# Minibinder recognition of molybdopterin biosynthesis protein MoaE

The target is molybdopterin biosynthesis protein MoaE from Saccharomycetales.

Target sequence: MCDNYWEDPQLAQDESIKIFLTTKELDLAEGVKFVKTPKAGAVISFCGTTRDVFEGKQVSDLGYESHHRLALKTLGKIVQECKTKFENSGKDEKIHRVYVGHRLGKVPIMEDSIIVCLSSTHRQEGWNAGIWLLDTIKERVEIWKTERYIDGGFSWKENDNANVTDRV

Starting minibinder sequence: QLKYLSLMFSDEDKEKLKKVIEEGGDFDDIEFEKFGDEELYEEMMALIKKLYKRYKKGKMSKERLFIDMQSAVEFFAEEEQQ

Folding the sequences together gives this model.
């Protein structure tokens, strides 16, 4: 049986956090449902989707690879930093629950490569944390993206020297 | 440019990585400190070689290469300590 889902066993013990990699299609409703909690007045969500153009070329799909254990560990560190950064001395937790799912393999046009959901006491810290979290994930997570372009033959492979970025 | 080499690992390990990246050394000659678990060490070196290959193919910036290599070395050192 092929393995198509990965999570860090240590992180899975924290009921306020869900972080995983999968080769299957991501589900936003799952993320929204996971982060809801009585203490939160806001849910912030983001879907990173595949666009049909990159650097002036028509995109077929995006491909994502990772070292799974390393990427999961880094995601866990980032999520913990996020909660600490936007914490108010422990008396009014600004960020409550966090859900991060990243898809690996081929991600077609319009499909989600990443879904991030979080819940917060009020909307402003939720937006601020969401922006910081997404920027930091793109900057640090060891998930590597490759753009695959539409071409009429084998020239696409011979010109595969595009600058692949760490952006998710 | 050297700001990404300010890692938690020893200055010796940082210099080993820097030499290979800048001078084209042999990754098989690198021995990191405190690695007793052969399987972890081999897994780490396989990842470091994969990252270098992506960089040489133009699929990864030099800045990103150093960040990911630092993160990899840190991760495996922590795994060894568990």
């Amino acid at each position: 049986m092929c393995d198509n889902y990965w999570e860090d066993p240590q992180l899975a013990q924290d009921e306020s956090i869900k972080i995983f990699l999968t080769t299957k299609e991501l589900d936003l409703a799952e993320g929204v449902k996971f982060v809801k909690t009585p203490k939160a007045g806001a849910v912030i969500s983001f879907c990173g989707t595949t666009r049909d153009v990159f650097e002036g070329k028509q995109v077929s799909d995006l491909g994502y690879e990772s070292h799974h254990r390393l990427a999961l560990k880094t995601l866990g560190k980032i999520v913990q930093e996020c909660k600490t950064k936007f914490e108010n001395s422990g008396k009014d937790e600004k960020i409550h629950r966090v859900y991060v799912g990243h898809r690996l393999g081929k991600v077609p046009i319009m499909e989600d490569s990443i879904i991030v959901c979080l819940s917060s006491t009020h909307r402003q810290e939720g937006w601020n944390a969401g922006i910081w979290l997404l920027d930091t994930i793109k900057e640090r997570v060891e998930i590597w993206k490759t753009e695959r372009y539409i071409d009429g033959g084998f020239s696409w492979k011979e010109n595969d020297n595009a600058n692949v970025t760490d952006r998710v | 440019q050297l700001k990404y080499l300010s890692l938690m690992f020893s200055d010796e390990d940082k210099e080993k990585l820097k030499k290979v990246i800048e001078e084209g050394g042999d990754f098989d000659d690198i021995e990191f400190e405190k690695f007793g678990d052969e399987e972890l060490y081999e897994e780490m070196m396989a990842l470091i070689k994969k990252l270098y290959k992506r960089y040489k193919k133009g699929k990864m910036s030099k800045e990103r290469l150093f960040i990911d290599m630092q993160s990899a070395v840190e991760f495996f050192a922590e795994e060894e300590q568990q």

Every structure and outcome here comes from computational prediction, with nothing measured in a laboratory.

## Design 1: L47H

Leu47, in the binder's third helix, rests against target His67. With L47H, the modelled interface deteriorates. The histidine reaches target Leu70 and Trp144 as well as His67, but binder Asp68 loses its hydrogen bond to Trp144. A polar ring may fit this partly hydrophobic site poorly despite touching more of it.

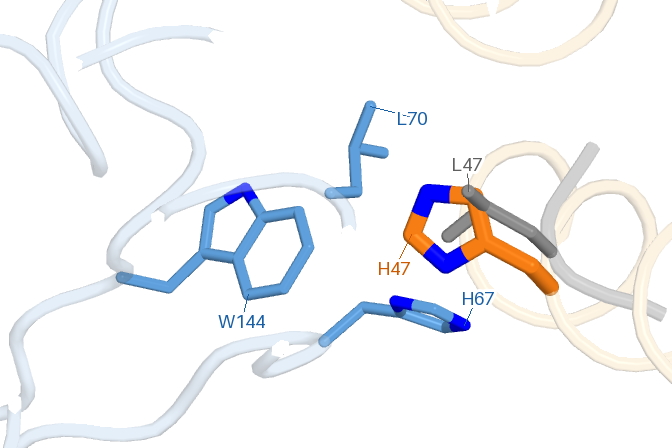
L47H beside target His67, Leu70 and Trp144, with the old side chain gray, the new one orange and target residues blue. In every panel, a dashed line is a polar contact in that particular model; the description keeps to bonds found in a majority of the models.

## Design 2: L47V/R54Y/R64K/D68T

In the baseline, still the starting sequence, Leu47 touches target His67 and Arg54 lies against target Trp144. On helix 4, Arg64 hydrogen-bonds to the target backbone at Glu139 and Val141, while Asp68 bonds to Trp144 near target Glu142.

The combination is a poorer predicted binder. Val47 keeps the His67 contact and Tyr54 adds a hydrogen bond to target Glu65. However, Lys64 bonds to the backbone of target Lys138 instead, and Thr68 merely touches Glu142. Losing the original helix 4 hydrogen bonds may outweigh the gains.

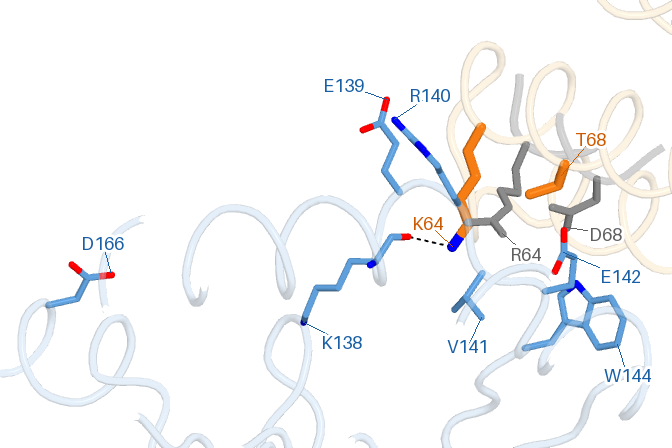
R64K and D68T with target Lys138 through Glu142, Trp144 and Asp166.

## Design 3: L40Y/E43R/L51F/R64E

Binder Leu40 grazes target Arg69, and binder Glu43 forms a salt bridge with that arginine and a hydrogen bond to target His67. Leu51 and Arg64 meet the target's Trp144 and backbone, respectively. Mutating all four is predicted to be severely damaging, and no reliable binding pose emerges. E43R plausibly turns attraction to Arg69 into repulsion, though its effect is not isolated.

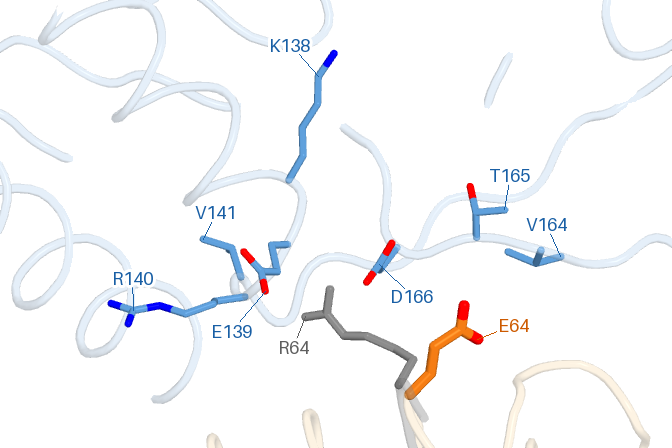
R64E overlaid on the baseline pose, near target Glu139, Val141 and Asp166.

## Design 4: E43Y/F75R/F76Y/Q82I

Binder Glu43 pairs with target Arg69, while Phe75 on helix 4 lies across target Arg69, Leu70 and Lys73. Binder Phe76 only brushes target His67 and Arg69, as the terminal Gln82 does Lys73. The modelled interface deteriorates sharply, leaving the binder's placement uncertain. Removing an acid and adding an arginine probably both suit this basic patch badly.

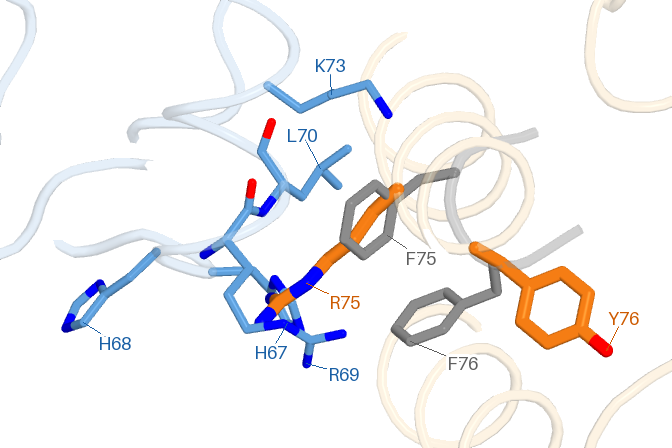
F75R and F76Y superimposed on the baseline pose, with target His67 through Leu70 and Lys73.

## Design 5: E43T/L47R/G58W/S71R

Binder Glu43 and Leu47 both contact target His67, loop residue Gly58 skims target Asn161 through Val164, and Ser71 hydrogen-bonds to target Glu142. This design is a much poorer predicted binder, with no dependable pose. Crowding by three larger side chains and the loss of polar contacts are both possible causes.

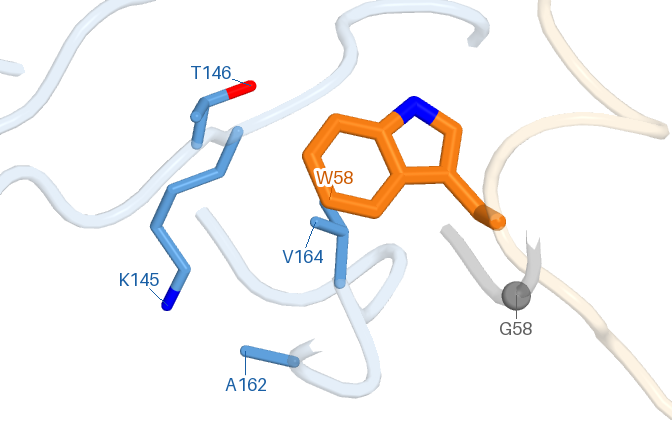
G58W placed on the baseline pose, near target Lys145, Thr146, Ala162 and Val164.

## Design 6: G58M/K59N/F75K/E79Y

The binder's Gly58 and Lys59 make only glancing contact around target Val164. Its Phe75 covers target Leu70, and its Glu79 forms a salt bridge with target Arg69. These mutations are predicted to be highly damaging, and the complex cannot be modelled with confidence. The helix 4 changes are the likelier cause, since they remove a hydrophobic contact and a charge pair together.

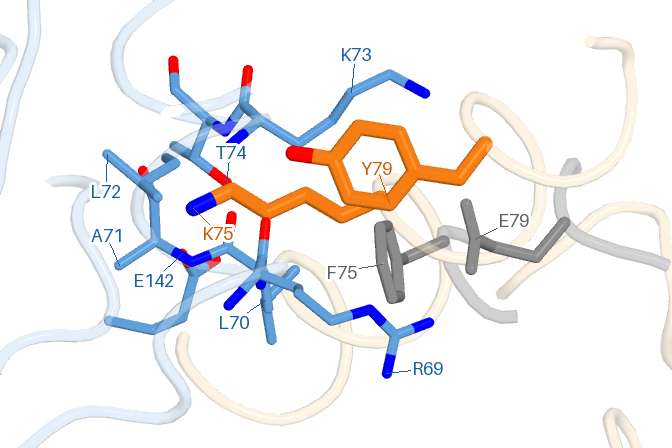
F75K and E79Y overlaid on the baseline pose, with target Arg69 through Thr74 and Glu142.

## Design 7: K50Y/R54W/K57T/F75W

Along binder helix 3, Lys50 pairs with target Glu65, Arg54 leans on target Trp144, and Lys57 just reaches target Asn161. Binder Phe75 sits over target Leu70 and its neighbours. The modelled interface deteriorates greatly.

Tyr50 hydrogen-bonds to Glu65 and touches Trp144, Trp54 meets target Glu65 and Thr146, and Trp75 keeps the phenylalanine's partners. Binder Glu79 switches from target Arg69 to Lys73, and Arg64 loses its bond to the backbone of target Glu139. The larger rings may displace nearby polar pairs, compounding the lost Glu65 salt bridge.

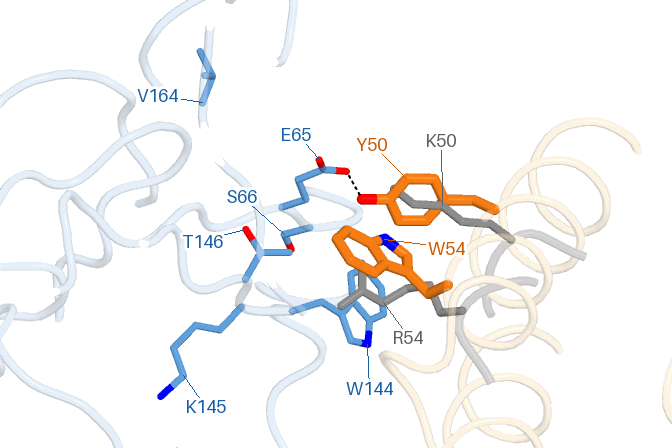
R54W and K50Y beside target Glu65, Trp144 and Thr146.

## Design 8: L40N

Leu40 of binder helix 3 has only marginal contact with target Arg69. L40N is predicted to be tolerated, without an advantage, so the baseline stays. Asn40 has no consistent target partner, although binder Leu47 now touches target Trp144. Position 40 appears to contribute little to recognition.

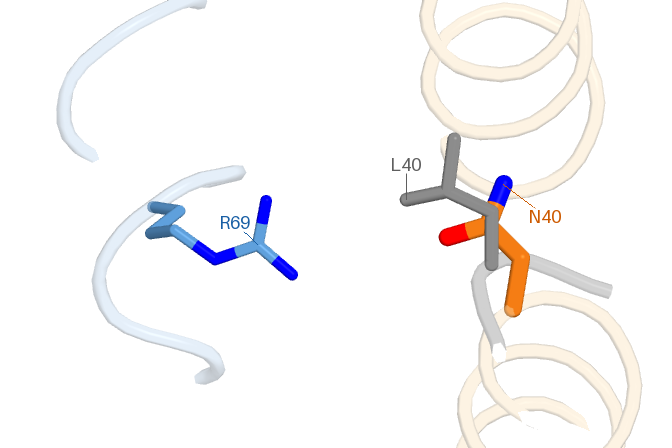
L40N with target Arg69.

## Design 9: E43Q/M60A/F75L/E78F

Binder Glu43 pairs with target Arg69, and binder Glu78 with target Lys73 and Lys77. Met60 and Phe75 provide nonpolar contact around target Trp144 and Leu70, respectively. The result is a far poorer predicted binder that lacks a trustworthy pose. Removing two acids while shrinking two hydrophobic side chains probably erodes both charge and shape complementarity.

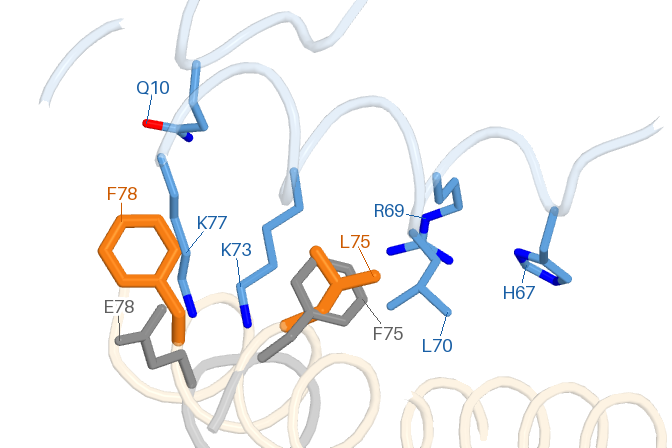
F75L and E78F with target Arg69, Leu70, Lys73 and Lys77.

## Design 10: L47V

Binder Leu47, which contacts target His67, now becomes valine with no accompanying mutation. The modelled interface improves, and this design becomes the baseline.

Val47 still touches His67, binder Glu43 and Phe76 now nestle against that ring too, and binder Lys50 reaches target Trp144. The shorter side chain may let its neighbours settle closer, which histidine or arginine would not be expected to allow. The setback in design 2 therefore probably arises from the mutations accompanying L47V.

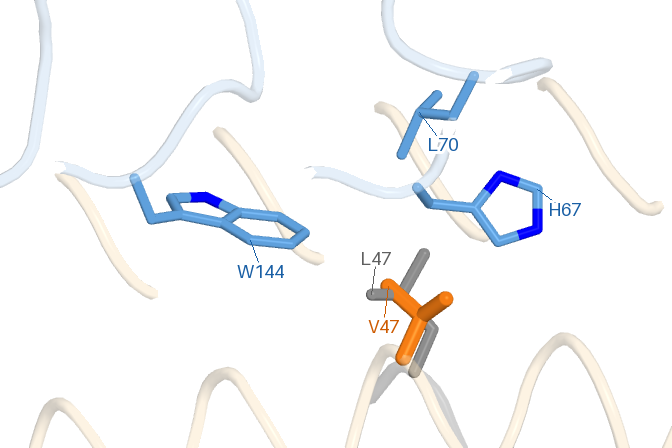
L47V among target His67, Leu70 and Trp144.

## Design 11: E80D

Glu80, near the end of binder helix 4, makes no lasting contact with the target. E80D leaves the modelled interface essentially unchanged and is not carried forward. Asp80 is equally unengaged, consistent with a charge-preserving change outside the interface.

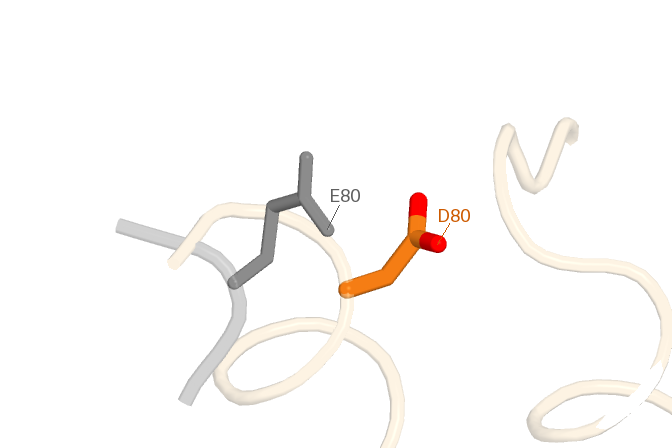
E80D, with no target residue near enough to draw.

## Design 12: L40F/D68Q/A72S/F75R

In the baseline, Leu40 has no regular partner, while Asp68 touches target Glu142 and bonds to target Trp144. Binder Ala72 grazes target Leu70, which Phe75 covers. The set is predicted to be strongly damaging.

The binder shifts position. Gln68 bonds to Trp144 and the backbone of target Val141, and Ser72 takes over from binder Ser71 in bonding to Glu142. Arg75 leaves target Arg69 and Leu70 to lie against Lys73 and Thr74, and binder Phe76 moves from target His67 to Leu70. Losing the Phe75 ring may drive this rearrangement.

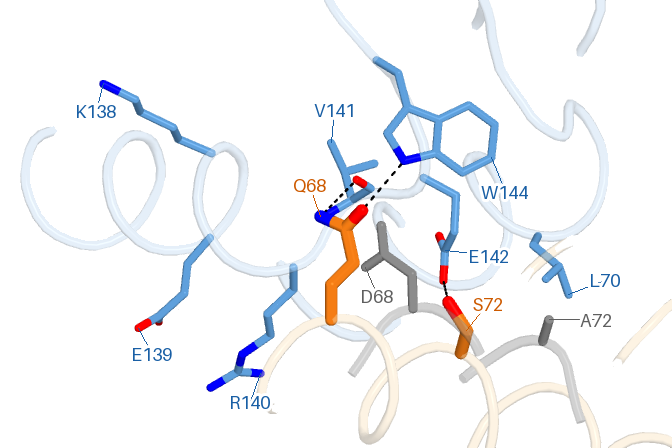
D68Q and A72S near target Leu70, Arg140, Val141, Glu142 and Trp144.

## Design 13: R54N/G58E/R64E/F75L

Baseline Arg54 contacts target Trp144 and bonds to the backbone of target Lys145, whereas Gly58 has no stable partner. Binder Arg64 now only skirts target Lys138 through Arg140 and Arg167, and Phe75 still covers target Leu70. The modelled interface deteriorates severely, with no convincing pose. Shortening residues 54 and 75 could loosen both helices' contacts at once.

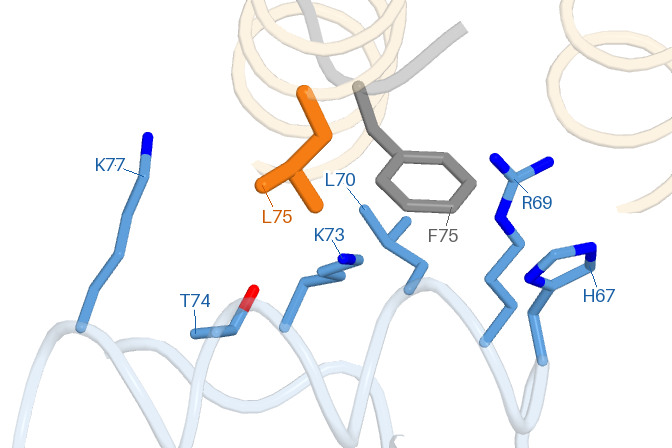
F75L facing target Arg69, Leu70 and Lys73.

## Design 14: R64Q

Binder Arg64 lightly contacts target Glu139 and the basic residues around it. Its mutation to glutamine gives a poorer predicted binder. Gln64 retains just a faint contact with target Arg167. Such sparse contacts do not explain the loss, although longer-range electrostatics might contribute.

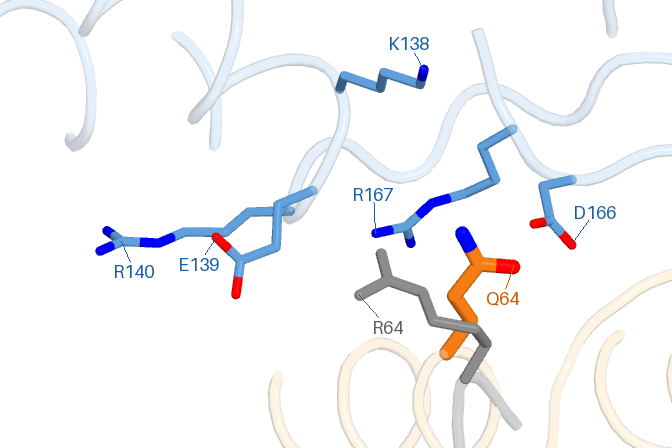
R64Q near target Lys138, Glu139, Arg140, Asp166 and Arg167.

## Design 15: E79N

Glu79 on binder helix 4 forms a salt bridge with target Arg69. E79N is predicted to be damaging. The shorter, neutral asparagine scarcely reaches the arginine, suggesting that this position needs the charge of glutamate, its length, or both.

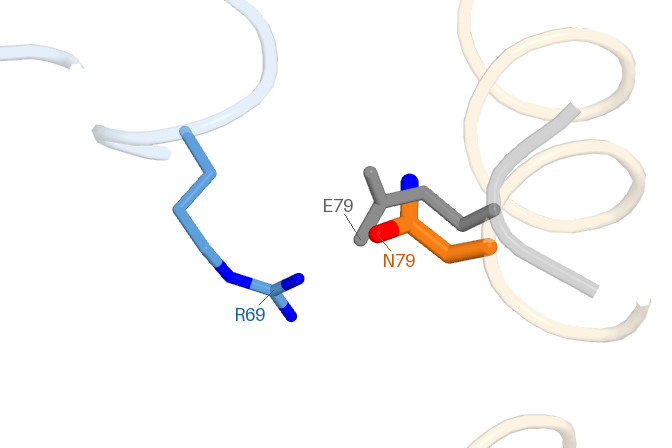
E79N opposite target Arg69.

## Design 16: F27L/F35I/F66L/D68Q

Phe27 and Phe35 in binder loops and Phe66 in helix 4 have no persistent target contacts. Binder Asp68 bonds to target Trp144 but presses against the like charge of target Glu142. Together the mutations are predicted to be advantageous, and all are kept.

Gln68 preserves both contacts and adds a hydrogen bond to the backbone of target Val141. Binder Ile67 now lies against target Glu139 and Arg140, and Ser71 gains a bond to target Thr74. A neutral amide plausibly relieves repulsion while supplying a hydrogen-bond donor. Yet D68Q is never tested alone and does not rescue design 12. The other mutations, though still without steady target contacts, may help by adjusting the binder's own packing.

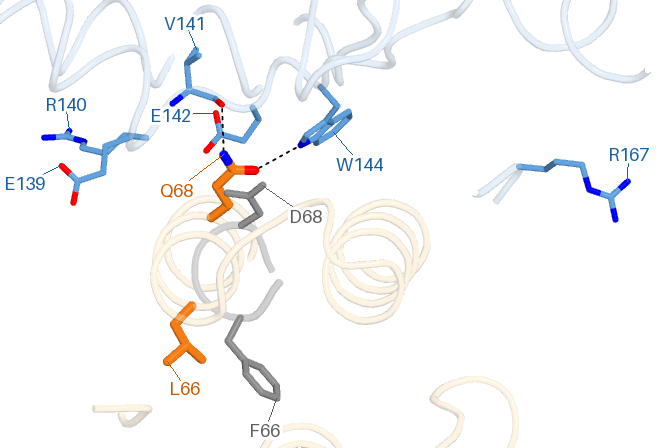
D68Q and F66L with target Glu139 through Glu142, Trp144 and Arg167.

## What MoaE asks of a binder

Design 16 is the best overall. Carrying F27L/F35I/L47V/F66L/D68Q, it is a far better predicted binder than the starting sequence, with a confidently modelled interface.

Final sequence: QLKYLSLMFSDEDKEKLKKVIEEGGDLDDIEFEKIGDEELYEEMMAVIKKLYKRYKKGKMSKERLLIQMQSAVEFFAEEEQQ

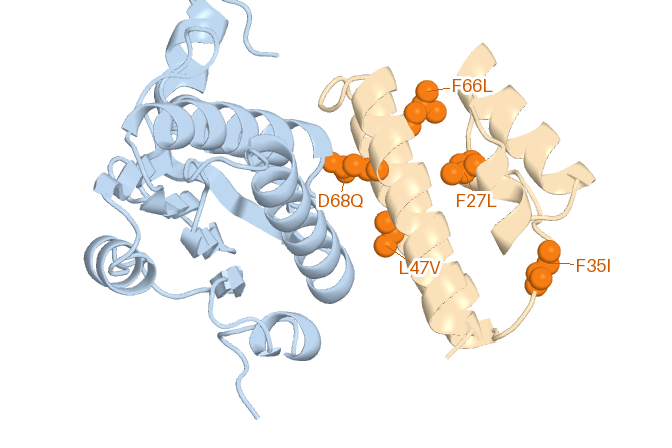
The final complex, with the target pale blue, the binder pale orange and side chains that differ from the start as orange spheres.

The predictions favor an interface carried by binder helices 3 and 4. Glutamates at binder positions 43 and 79 pair with target Arg69, and a compact valine at 47 sits with Phe76 against target His67. Binder Lys50, Leu51 and Arg54 lay their aliphatic portions against target Trp144, while Lys50 and Lys59 pair with target Glu65 and Glu147, respectively. Near target Glu142, the favored binder presents neutral hydrogen-bonding groups, Gln68 and Ser71. Its Phe75 spans target Arg69, Leu70 and Lys73.

Single mutations give the clearest support for binder Val47, Glu79 and Arg64, despite the last one's slight contacts. Every design replacing Phe75 is a much poorer predicted binder, although each carries other mutations too. The predictions argue against removing acids or adding positive charge opposite target Arg69 and Lys73, placing a bulky polar residue at binder position 47, or introducing several large rings into the interface at once.